# Side-chain changes in a nanobody against glycine cleavage system H protein

The target is glycine cleavage system H protein from Planctomycetota.

Target sequence: MSDQATTRPDDRKYLKSHEWMKIDGDTALIGITDHAVDELCSGNEGDLVYCDLPEVGRLVEAGQTFGEIESVKAVADLNCPVDGEVVEVNAEIEDHLEILSRDPWNEGWMIRVRITGSIDESEMMDAAGYNAFVAE

Starting nanobody, numbered sequentially along the chain: ELQLVESGGGLVQAGGSLTVSCAASGRHSSKYPKGWSRQAPGKERELVAVISNRGGTIYADTVKGRFTISRDNAKNTLYLQMNSLKPEDTAMYYCAALDLWLFEVRYWGQGTQVTVSG

Nothing here is measured in the lab; the structures and binding effects are all computational predictions.

## Trial 1: K31->Y

The binder's K31, in CDR1, lies against target residues E70, K73, A74 and V75. It also forms a salt bridge with E70 and a hydrogen bond to the target backbone at S71.

The model says K31->Y weakens the interface, so the starting design remains the incumbent, meaning the best design so far. The variant has no reliable pose, but a likely problem is that tyrosine offers E70 no positive charge.

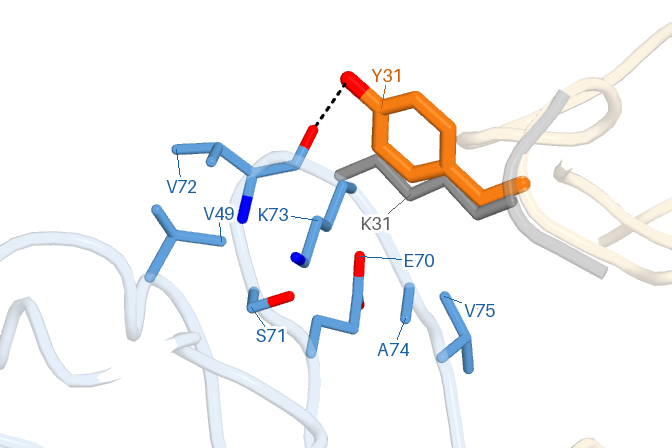
K31->Y near target E70, S71 and V75, with the old side chain gray, the new one orange and target residues blue. In every panel, a dashed line is a polar contact in that particular model; only those that persist from model to model count as bonds in the text.

## Trial 2: D99->V

The binder's D99, in CDR3, sits close to the target's D77, putting like charges side by side. Valine replaces it with a branched hydrocarbon.

Predicted affinity declines steeply from the incumbent's, and no trustworthy complex emerges. Any relief from repulsion seems to be outweighed by losing aspartate's shape or hydrogen-bonding ability.

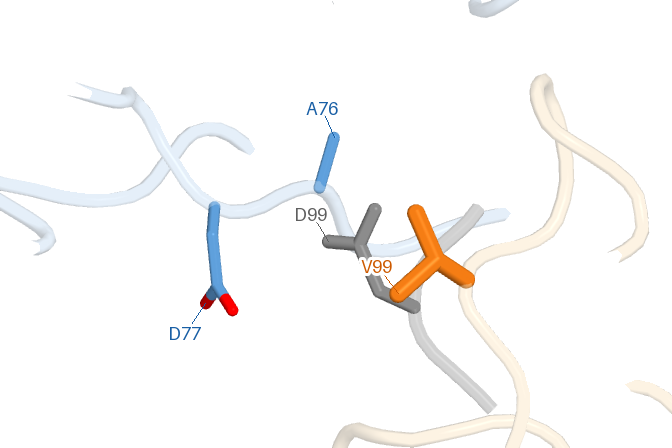
D99->V beside target A76 and D77.

## Trial 3: K31->E

This change reverses the charge of the CDR1 lysine that pairs with the target's E70.

With K31->E, the binder is expected to bind far less avidly. The new contacts are uncertain, but the result fits an attraction turning into a repulsion, which would also explain a heavier penalty than for neutral tyrosine.

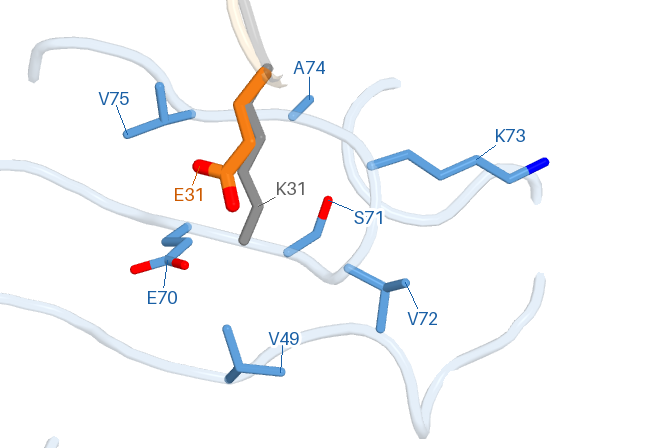
K31->E laid onto the incumbent's pose, near target E70, S71 and K73.

## Trial 4: K31->F

Phenylalanine puts a nonpolar ring where the binder's lysine runs along target K73, A74 and V75.

Judged against the incumbent, K31->F confers diminished predicted binding. The ring cannot be placed with confidence. Even if it covers the same surface, it has no way to reproduce lysine's polar bonds to target E70 and S71.

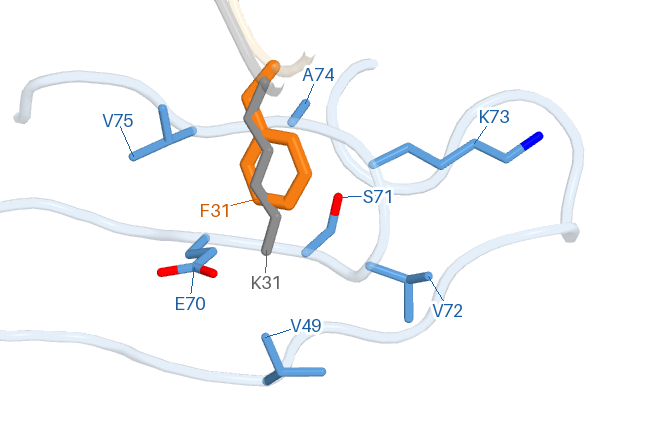
K31->F with target V49 and the stretch from E70 to V75.

## Trial 5: D99->Y

The binder's short aspartate next to target D77 becomes a large aromatic residue with a hydroxyl tip.

In the model, D99->Y greatly weakens the interface and leaves the binding geometry unresolved. Tyrosine can hydrogen bond, but its polar group probably reaches too far from the backbone to stand in for aspartate's.

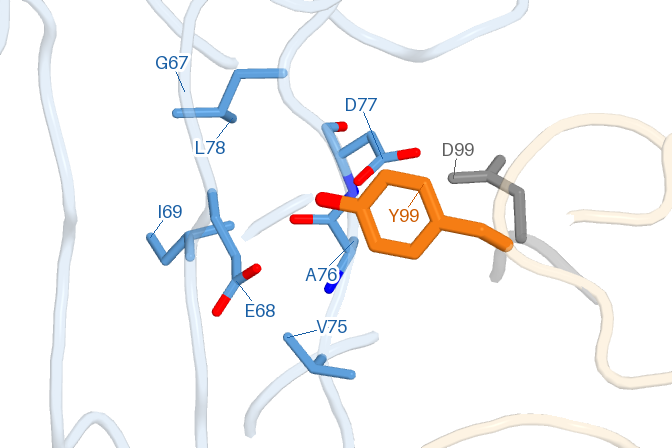
D99->Y overlaid on the incumbent's pose, near target E68, I69 and D77.

## Trial 6: D99->S and W101->S

Both CDR3 residues shrink to serine. D99 neighbors target D77, while W101 rests on a target patch made of S17, H18, A36, L40 and A76.

Computed affinity falls far below the incumbent's, with no dependable pose to inspect. Removing tryptophan's broad packing surface is a plausible cause, though the pair does not tell us what each change costs.

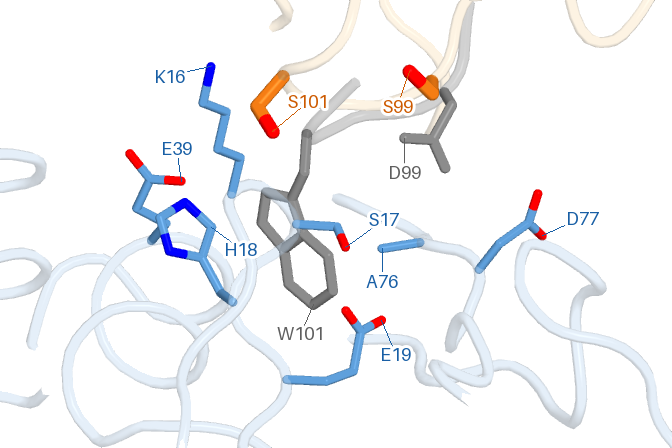
D99->S and W101->S laid onto the incumbent's pose, near target S17, H18, A76 and D77.

## Trial 7: K31->N

Asparagine keeps binder position 31 polar, but it is neutral and shorter than the lysine that reaches target E70 and S71.

With K31->N, the prediction is less avid binding than the incumbent's. No clear arrangement is found for the variant. Polarity alone appears insufficient here, presumably because charge and reach matter too.

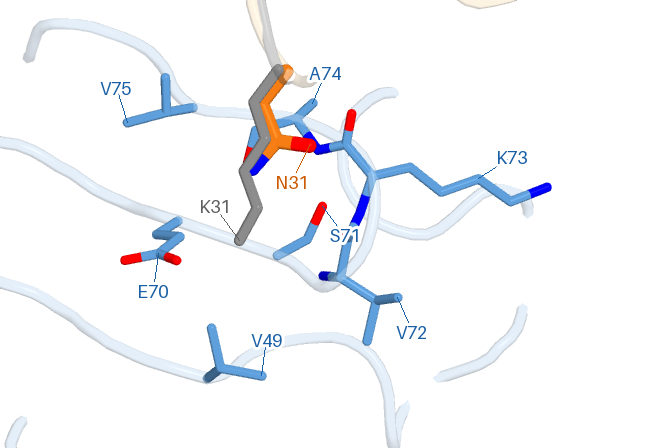
K31->N superimposed on the incumbent's pose, beside target E70, S71 and V75.

## Trial 8: R54->H

In CDR2, the binder's R54 leans on the target's loop residue S42 and hydrogen bonds to it.

Relative to the incumbent, R54->H gives poorer modelled binding. Histidine's contacts remain unknown, but a shorter, stiffer and mostly neutral side chain may struggle to span the same gap.

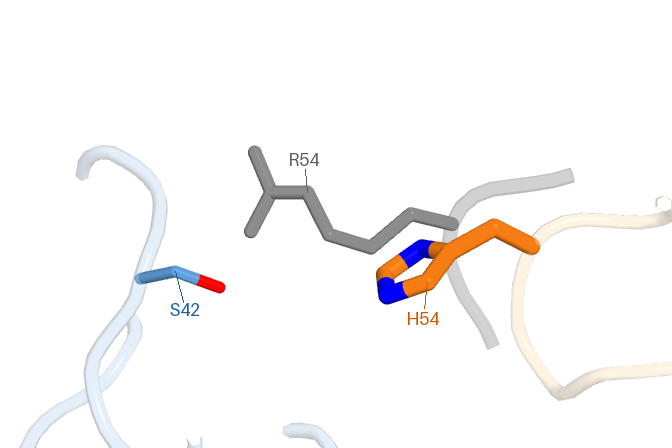
R54->H next to target S42.

## Trial 9: D99->N

The binder's aspartate beside target D77 becomes its amide counterpart, similar in shape but uncharged.

The D99->N variant is predicted to associate about as readily as the incumbent, which stays in place. N99 only grazes D77. Elsewhere, binder L100 picks up target A74, while binder R27 loses its salt bridge to target E68 and binder R54 its hydrogen bond to target S42. Set beside valine and tyrosine, this suggests that compact, polar geometry matters more than charge at position 99.

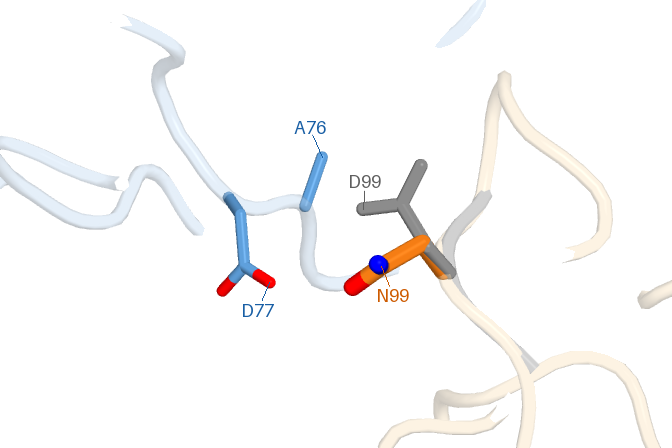
D99->N alongside target A76 and D77.

## Trial 10: W101->H

The binder's W101 spans target S17 and H18, the helical residues A36 and L40, and the strand residue A76. Histidine offers a smaller, more polar ring.

According to the model, W101->H weakens the interface severely. There is no convincing pose, but histidine is probably a poor partner for the patch's alanine and leucine side chains.

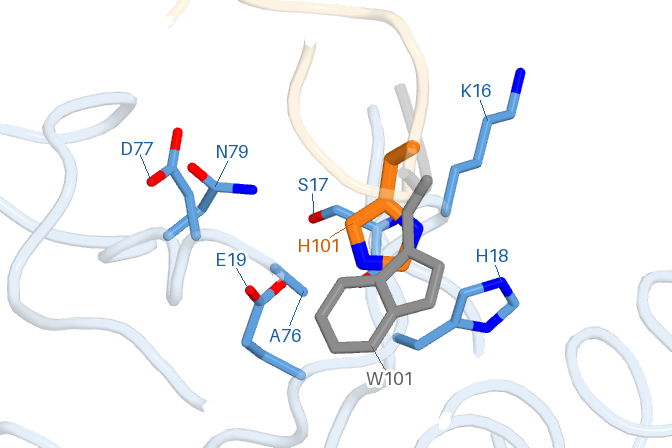
W101->H near target S17, H18, A76 and D77.

## Trial 11: R27->Y and L102->V

The binder's R27, in CDR1, forms a salt bridge with target E68. Its L102, in CDR3, touches the target loop at K16 and S17.

Predicted affinity declines from the incumbent's, and the complex is too uncertain to read. Tyrosine cannot keep the salt bridge and valine has less reach than leucine, so either change could contribute.

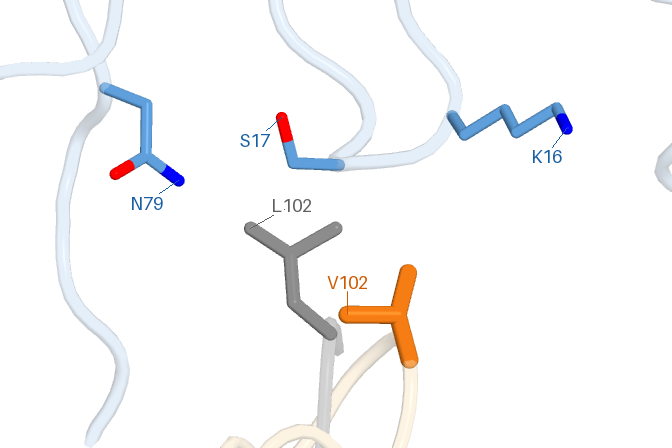
L102->V with target K16, S17 and N79.

## Trial 12: K31->I and L100->F

Isoleucine replaces the binder lysine paired with target E70. In CDR3, phenylalanine replaces the leucine nestled against target L40 and A76.

With both changes, the binder is expected to hold the target less avidly. Neither side chain is reliably located. The earlier results at position 31 suggest that losing lysine could be enough, so L100->F cannot be judged separately.

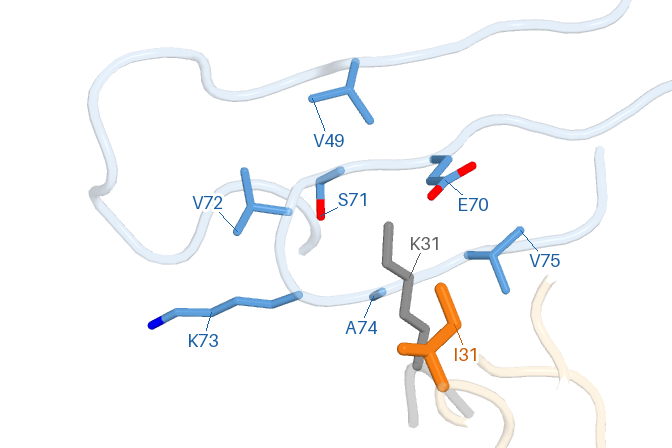
K31->I near target E70, K73, A74 and V75.

## Trial 13: W101->F and F103->R

The binder's W101, on the target patch around A36, L40 and A76, becomes a smaller nonpolar ring. Nearby in CDR3, F103 has no consistent target contact and becomes arginine.

Judged against the incumbent, the pair confers greatly improved predicted binding, and both changes are carried forward.

F101 keeps tryptophan's target partners, and R103 forms a salt bridge with E39 on the target helix. New packing also appears between binder D99 and target D77, binder L100 and target E39, and binder L102 and target N79. The added charge pair and a better-seated CDR3 may both help, but neither change is tested alone.

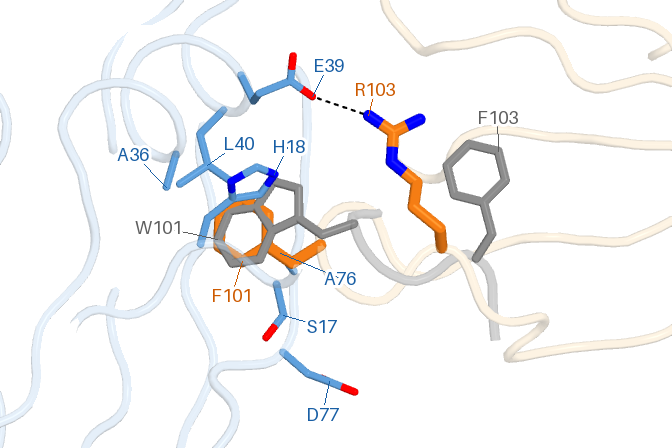
W101->F and F103->R with target S17, H18, A36, E39, L40 and A76.

## Trial 14: K31->L

In the new incumbent, binder K31 retains its packing and its bonds to target E70 and S71. Its backbone also hydrogen bonds to that of target V75.

The K31->L variant is computed to associate less readily than the incumbent. Leucine still covers target E70, K73, A74 and V75, but the polar bonds disappear, as does the bridge from binder R103 to target E39. Packing alone apparently cannot replace what lysine provides.

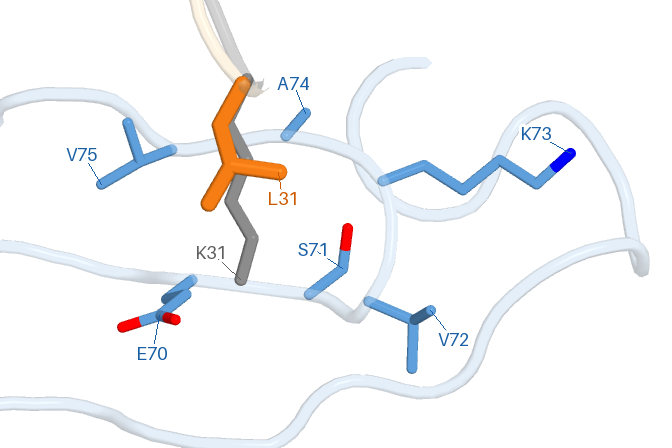
K31->L along the target stretch from E70 to V75.

## Trial 15: L100->H

The binder's L100 now fits against target E39, L40 and A76. The change exchanges its aliphatic side chain for a polar ring.

The model says L100->H weakens the interface sharply, and it settles on no pose. As at binder position 101, histidine probably suits the nonpolar surface around L40 and A76 poorly.

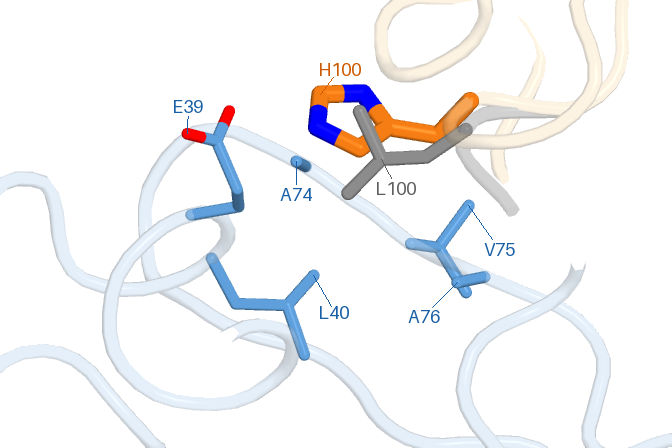
L100->H beside target E39, L40 and A76.

## Trial 16: K31->N

Asparagine again replaces the lysine bonded to target E70, S71 and V75, this time in the binder carrying F101 and R103.

Predicted affinity drops far below the incumbent's. No reliable contacts can be assigned, but the revised CDR3 does not seem to make lysine's charge and length dispensable.

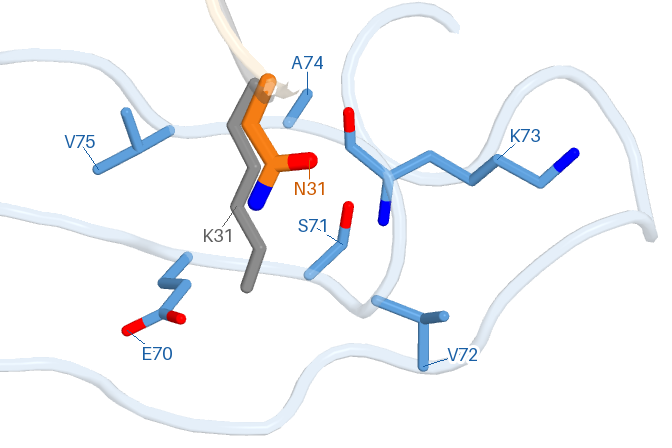
K31->N laid onto the incumbent's pose, with target E70 through V75.

## Trial 17: N53->L

The binder's N53, in CDR2, only brushes target K73 and A74 in the incumbent. Leucine is roughly similar in shape but nonpolar.

With N53->L, the binder is predicted to bind more avidly, and this variant becomes the incumbent. L53 sits against A74. The likely benefit is that an underused polar group gives way to a hydrophobic contact with alanine.

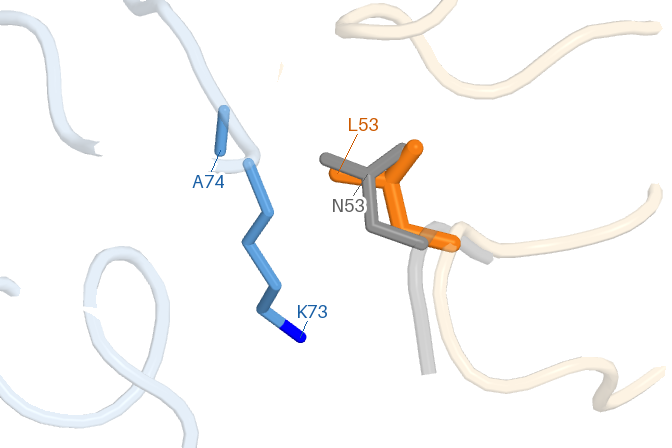
N53->L next to target K73 and A74.

## Trial 18: L102->S

In the incumbent, the binder's L102 contacts target N79. Serine makes this CDR3 position small and polar.

Compared with the incumbent, L102->S confers improved computed binding and is kept. S102 makes only glancing contact with target S17 and N79, while binder F101 trades its contact with target H18 for one with I69. Serine's own contacts do not explain the gain, though a smaller neighbor may let F101 settle onto more hydrophobic surface.

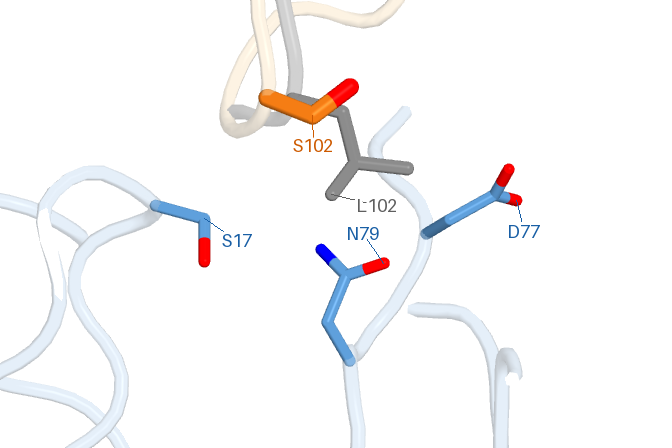
L102->S near target S17, D77 and N79.

## The best design: N53->L, W101->F, L102->S and F103->R

Final sequence: ELQLVESGGGLVQAGGSLTVSCAASGRHSSKYPKGWSRQAPGKERELVAVISLRGGTIYADTVKGRFTISRDNAKNTLYLQMNSLKPEDTAMYYCAALDLFSREVRYWGQGTQVTVSG

This design is predicted to bind far better than the start, and its interface is modelled with confidence.

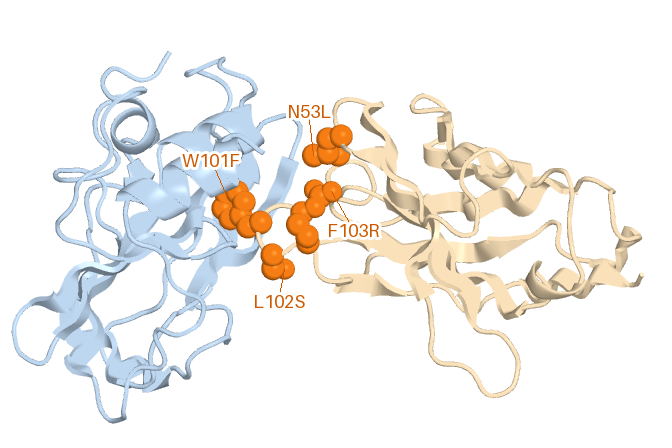
The whole final complex, with the target pale blue, the binder pale orange and the side chains that differ from the start as orange spheres.

## What this target wants from a binder

The predictions favor a hydrophobic center in CDR3. Binder L100 and F101 share target L40 and A76, with F101 also reaching S17, A36 and I69. Small, polar serine is preferred to leucine at binder position 102. R103 belongs to the favored combination, but its bridge to target E39 is not among the final contacts, so its own contribution is uncertain.

Around that center, the favored design meets target acids with long, positive side chains. Binder K31 is the clearest case, pairing with E70 and outperforming every replacement tried. In the final model, binder R54 bridges to target D38 and hydrogen bonds to S42, while binder R106 pairs with target D77. Further packing comes from binder H28 and Y32 on target V75, and from binder L53 on target A74.

Binder position 99 calls for a compact polar residue, aspartate or asparagine. Despite the like charges, D99 hydrogen bonds to the backbone of target D77 in the final model.

The predictions argue against replacing the binder's K31, putting valine or tyrosine at 99, or introducing histidine at 54, 100 or 101.